User: The target is a plasmid stabilization protein from Candidatus Woykebacteria.

Target sequence: MIVRITRRAEKELEALAPTIRAKVWKHIHTLETFPYPKGSVKLKGSGDIYRIRVGNYRILYIPNKNKISVMRIRHRREAYR

Starting nanobody, numbered sequentially along the chain: QVQLQESGGGLVQAGGSLRLSCTASGRPSSVFAMGWFRQAPGKDREFVAAINLILDSTDNAGSVKGRFTISRDNAKNTVYLQMNSLKPEDTAVYYCAATLTSSYRSAEDYDYWGQGTQVTVSS

Backbone model:
């Protein structure tokens, strides 16, 4: 699978503290091989949007054919907006 | 955003060596890979080498395999291209690039580009 980080997700990732950023990055890299890792859930009513939990943060991504777009890196309190 | 600056280009005799450097500024922590491309006059940009910034794995184009080595210094946000056994065919403008995608062999995969540094290999 080809993984792309959107410009919005890039900014959100860069704003994270280094320790959590490294953890989030590791999960993003895993999507190349395992697009639906254990703990990934499809969001209700959001089409093909999926979520992975990493500490207090959520990775929102869209798989489409052979590509995955990482759309957002959101704090758990903001992920429902 | 990432800004890239190449250095180390110049004129060298065939058989010689050069080391190119690419320093990333801004916040490059979201970049999957950094790589080098080259463009000779009248030709398309050609993949030379790339390094995965998470795994430190490297990949080289066949035409430079065994002669060029890509490496990095994470503390300095710098990627290096050690070019040995240079040939006149290696003459080109060399570009450093950085990608937000896990695909890295095509120029279209890259989101950020340096301005280029000229390498000229004389016979």
């Amino acid at each position: 699978m080809i993984v792309r980080i959107t410009r919005r997700a890039e900014k959100e990732l860069e704003a994270l503290a280094p320790t959590i950023r490294a953890k989030v990055w590791k999960h993003i890299h895993t999507l190349e091989t395992f697009p639906y890792p254990k703990g990934s859930v499809k969001l209700k009513g959001s089409g093909d949007i999926y979520r992975i939990r990493v500490g207090n943060y959520r990775i929102l991504y869209i798989p489409n054919k052979n590509k995955i777009s990482v759309m957002r890196i959101r704090h758990r309190r903001e992920a429902y907006r | 955003q990432v800004q890239l600056q190449e250095s180390g280009g110049g004129l060298v005799q065939a058989g010689g060596s050069l080391r190119l450097s690419c320093t990333a500024s801004g916040r490059p922590s979201s970049v999957f890979a950094m790589g080098w491309f080259r463009q000779a006059p009248g030709k398309d940009r050609e993949f030379v080498a790339a390094i995965n910034l998470i795994l430190d794995s490297t990949d080289n184009a066949g035409s430079v395999k065994g002669r060029f080595t890509i490496s990095r210094d994470n503390a300095k946000n710098t990627v290096y291209l050690q070019m040995n056994s240079l040939k006149p065919e290696d003459t080109a403008v060399y570009y450093c690039a950085a990608t937000l995608t896990s695909s890295y062999r095509s120029a279209e995969d890259y989101d950020y580009w340096g301005q280029g540094t000229q390498v000229t290999v004389s016979s």

Model: Every structure and effect here rests on a computer prediction of the interface, not on measurement.

User: What does I54F do in the binder's CDR2?

Model: It is predicted to stabilize the complex greatly. I54 touches only the target's W25, whereas F54 also reaches K26 and H29, probably because a broad ring covers more of that helix. This candidate becomes the running best.

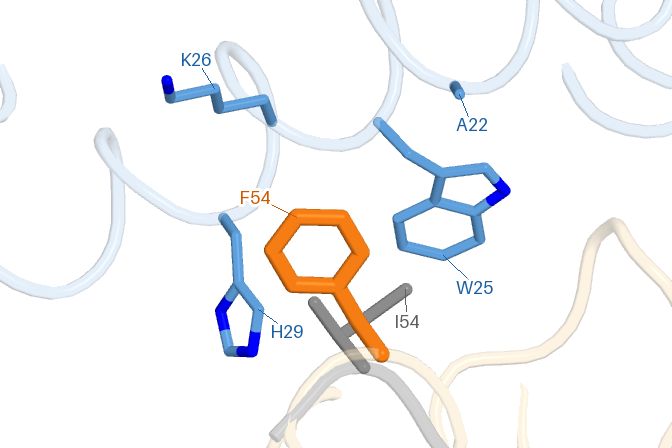
I54F beside target W25, K26 and H29, with the old side chain gray, the new one orange and target residues blue. These views use one predicted model apiece and draw its polar contacts as dashes; some don't hold up in repeat predictions, and the text doesn't count them.

User: What about L100G with Y112R in CDR3?

Model: Predicted binding is far weaker, with no reliable pose. L100 and Y112 both rest against target E10. Glycine removes one packing surface, and arginine may repel target R7, but their effects cannot be separated.

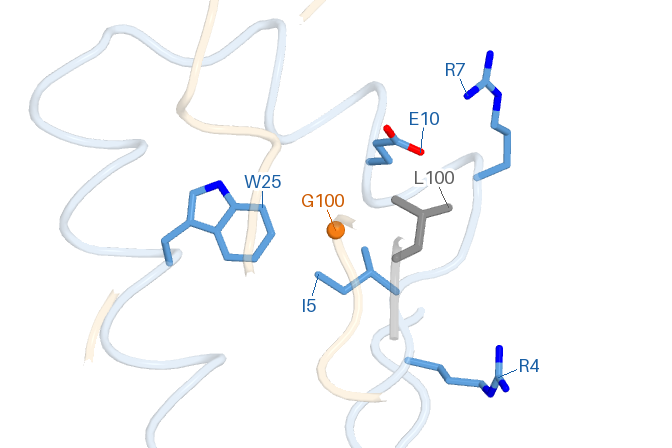
L100G near target I5, R7 and E10.

User: And R27K with S30A in CDR1?

Model: The pair is expected to enhance affinity and joins the running best. K27 lies against target E14, as R27 does, while A30 keeps serine's contacts with target E10 and L13 but loses E14. Alanine may suit the nonpolar L13, though neither change is tested alone.

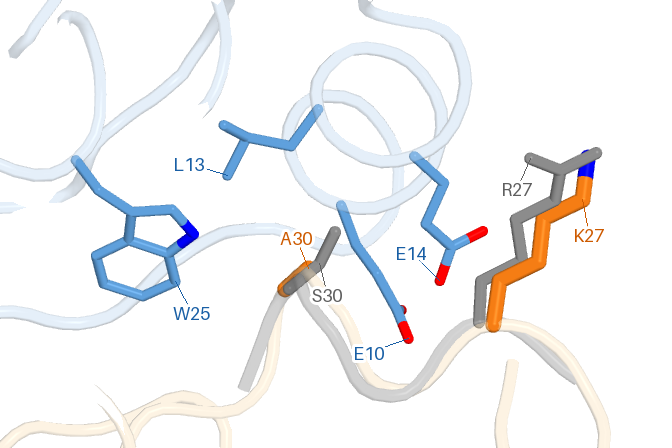
R27K and S30A with target E10, L13 and E14.

User: How do A30F and L100R fare?

Model: They are predicted to be strongly deleterious, leaving the binder's placement uncertain. Phenylalanine may not fit where A30 meets target E10 and L13, and R100 would put a positive charge where leucine touches target R7.

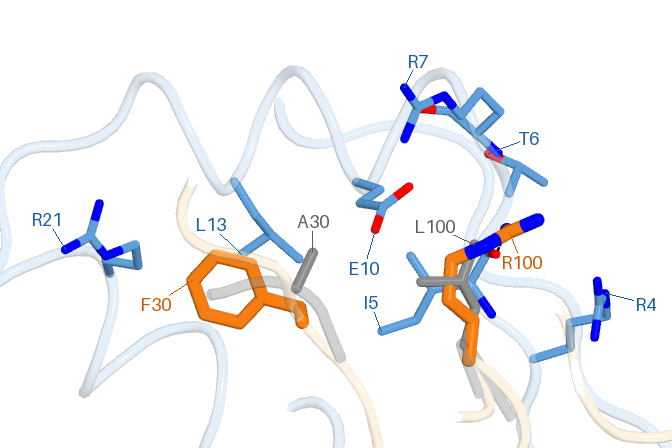
A30F and L100R among target R7, E10 and L13.

User: What happens with N52F and S102D?

Model: This candidate is predicted to destabilize the complex severely, and no dependable structure emerges. N52 only grazes target H29, but S102 hydrogen-bonds to target E32 and the backbone of V3. Aspartate could repel E32, although the bulkier F52 may also contribute.

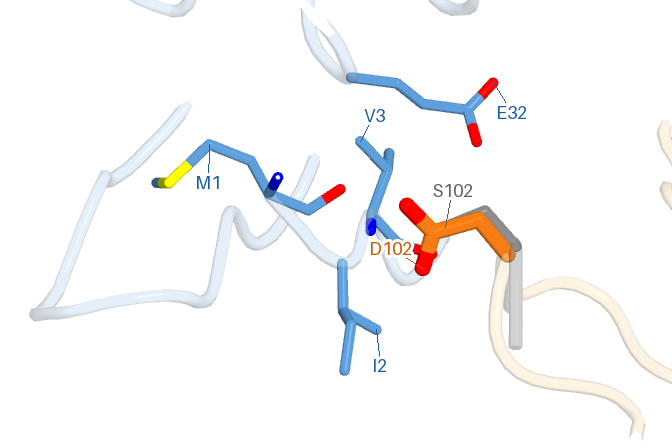
S102D laid onto the running best's pose, near target V3 and E32.

User: And S103Q with Y112E?

Model: Predicted binding is weaker. Q103 keeps the contact with target I2. Y112 packs against and hydrogen-bonds to target R7 and E10, whereas E112 makes only a salt bridge to R7, which may be a poor exchange for the ring.

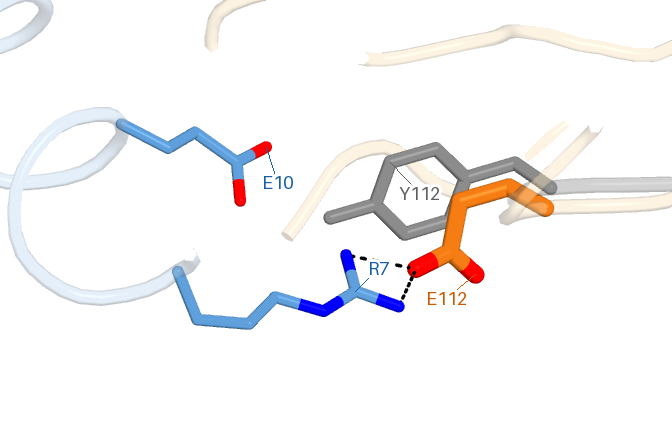
Y112E beside target R7 and E10.

User: Does F54Y make a difference?

Model: It is predicted to be neutral, so F54 stays. Both rings cover target W25, K26 and H29, suggesting that the aromatic surface matters and the hydroxyl adds little.

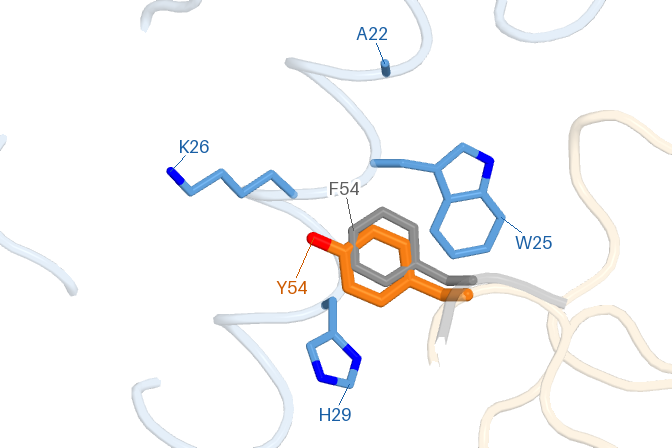
F54Y against target W25, K26 and H29.

User: What about S29H?

Model: Predicted binding is about the same. Histidine keeps serine's contact with target R21 and the hydrogen bond from its own backbone to target W25. It also reaches target E14, without evident gain, so S29 stays.

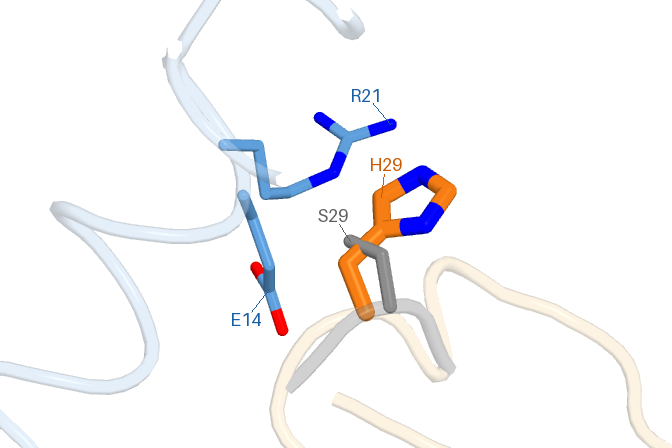
S29H near target E14 and R21.

User: How about F32L with S103I?

Model: They are expected to reduce affinity sharply, with no trustworthy pose. F32 nestles among target V3, I5, W25, I28 and H29, a largely hydrophobic patch that leucine may fill poorly. Replacing S103, next to target I2, could also matter.

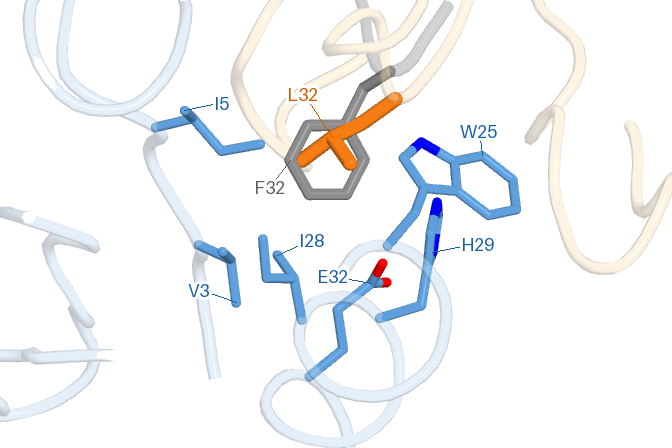
F32L among target V3, I5, W25, I28 and H29.

User: What do S29Q and A30Y do?

Model: Predicted binding is much weaker. Y30 leaves alanine's place on target E10 and L13 for E14 and R21, while Q29 loses target R21 and merely brushes W25. A ring too large for position 30 may be displacing the loop.

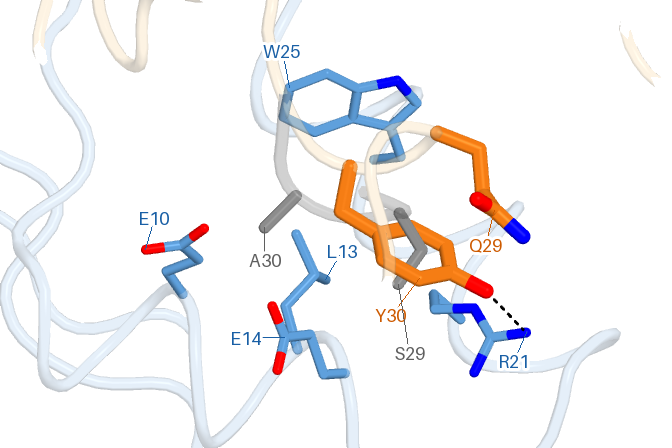
S29Q and A30Y with target E10, L13, E14, R21 and W25.

User: And S29G with S102R?

Model: The pair is predicted to be highly deleterious, and the binder cannot be placed confidently. Arginine may crowd the spot where S102 bonds to target V3 and E32, while glycine could loosen CDR1 beside target R21.

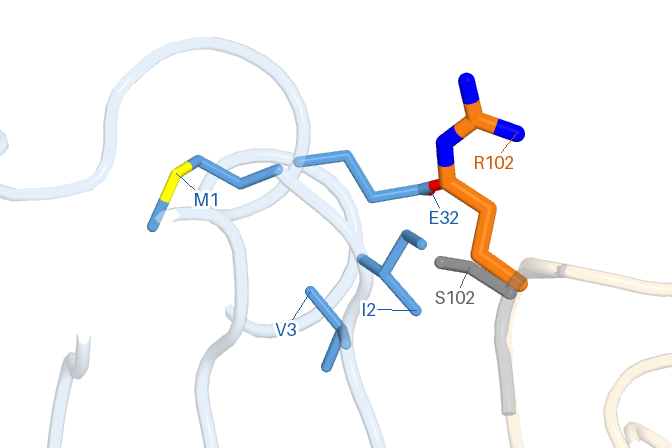
S102R laid onto the running best's pose, beside target V3 and E32.

User: What if S102R comes with T101I instead?

Model: That is also predicted to destabilize the complex greatly, with no reliable pose. T101 and S102 both hydrogen-bond to the backbone of target V3, and both replacements lack the hydroxyl that probably anchors this stretch.

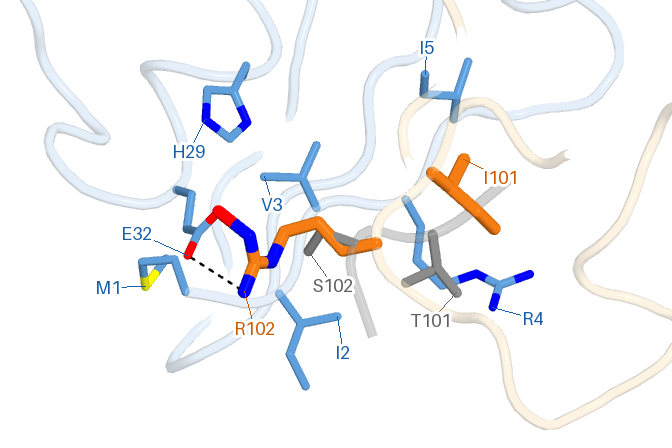
T101I and S102R near target V3, R4 and E32.

User: And T101I alone?

Model: It is expected to reduce affinity. Isoleucine touches target I2 and R4 but loses threonine's hydrogen bond to V3, and packing apparently does not compensate. The loss is milder than the pair's, which implicates S102R as well.

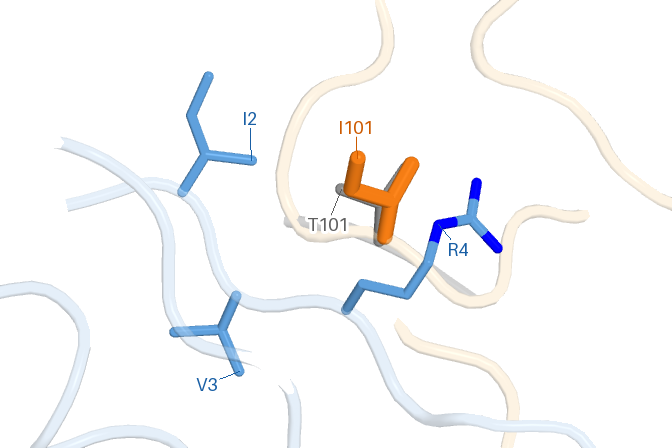
T101I beside target I2, V3 and R4.

User: What about L100A with Y112D?

Model: Predicted binding is far weaker, and the pose is uncertain. L100 and Y112 both lie against target R7 and E10. Shortening them probably strips away that packing, and aspartate may repel E10.

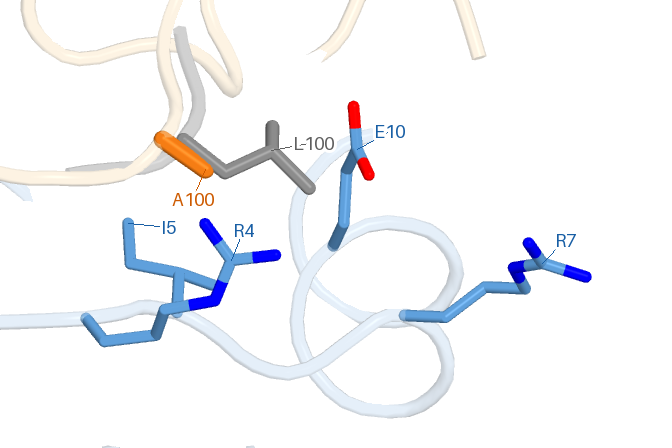
L100A near target I5, R7 and E10.

User: How does S29Q do with F32Y?

Model: This candidate is predicted to be beneficial and becomes the running best. Q29 retains serine's contacts with target R21 and W25. Y32 keeps phenylalanine's packing and adds contact and a hydrogen bond with target E32. That bond is a plausible cause, though F32Y is not tested alone.

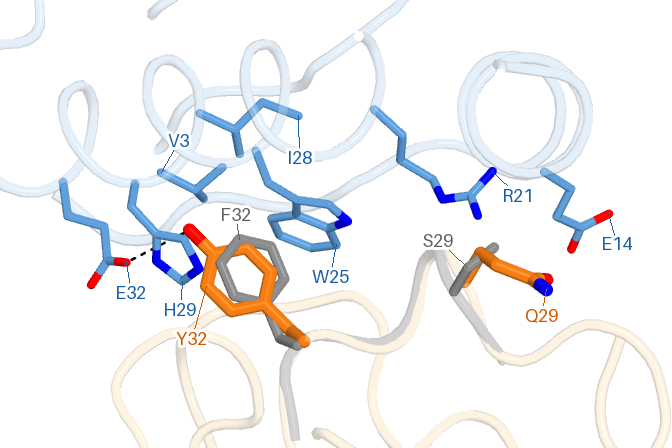
S29Q and F32Y with target R21, W25 and E32.

User: And Q29A with L100V?

Model: They are expected to reduce affinity. A29 adds contacts with target L13 and E14, and V100 adds target R4. However, binder Q1 loses its hydrogen bonds to target E10 and E14, and binder A30 leaves L13. These mixed shifts do not clearly explain the result.

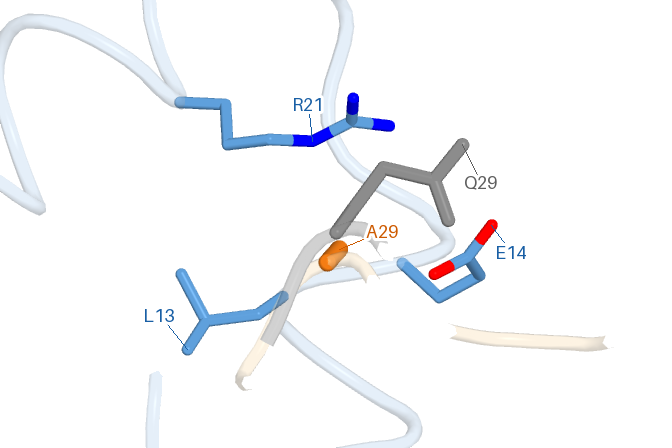
Q29A near target L13, E14 and R21.

User: What does S102A do?

Model: It is predicted to be severely deleterious, with no dependable pose. Alanine removes only the hydroxyl, so serine's side-chain hydrogen bond to the backbone of target V3 appears crucial.

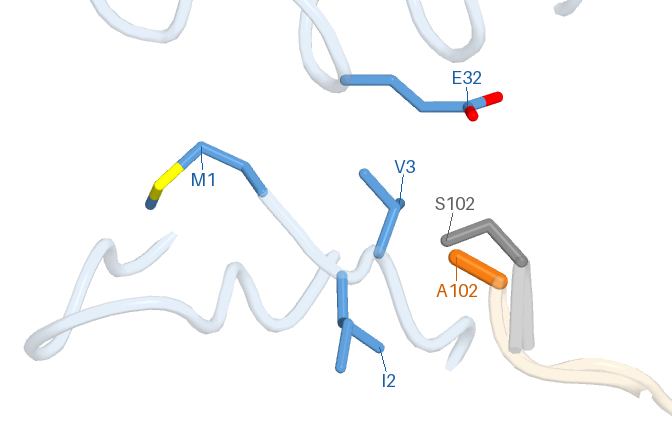
S102A laid onto the running best's pose, near target V3 and E32.

User: Which design is best overall, and what does this target want?

Model: The best carries R27K, S29Q, S30A, F32Y and I54F, and its predicted binding is far stronger than the starting nanobody's.

Its sequence: QVQLQESGGGLVQAGGSLRLSCTASGKPQAVYAMGWFRQAPGKDREFVAAINLFLDSTDNAGSVKGRFTISRDNAKNTVYLQMNSLKPEDTAVYYCAATLTSSYRSAEDYDYWGQGTQVTVSS

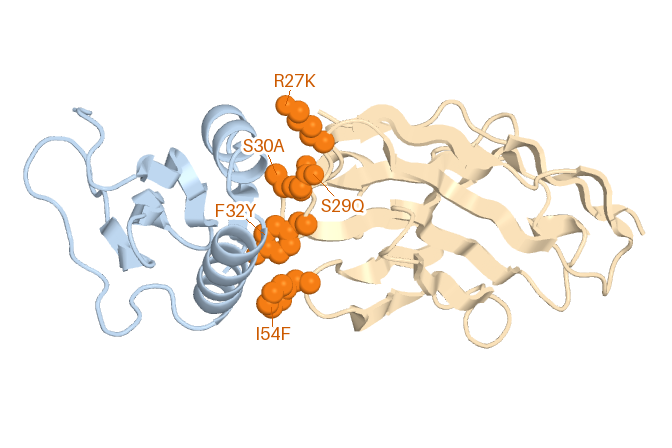
The whole final complex, with the target pale blue, the binder pale orange and side chains that differ from the start as orange spheres.

The predictions favor a CDR3 that pairs with the target's strand, through backbone bonds from L100 to target I5 and from S102 to target V3. Small hydroxyl side chains suit binder positions 101 and especially 102. Around target R7 and E10, the favored residues are the bulky L100 and Y112, although both are varied only in pairs. Binder D111, never varied, forms a salt bridge with target R4.

Along the target helix bearing W25 and H29, the predictions favor aromatic rings: phenylalanine or tyrosine at binder position 54, and probably tyrosine at 32, where it can bond to target E32. Binder position 30 seems to need a small residue, while 29 accepts serine, histidine or glutamine.

They disfavor losing either hydroxyl at 101 or 102 and, on the evidence of paired changes, a large ring at 30, leucine at 32, a shorter side chain at 100, or a charge at 100, 102 or 112.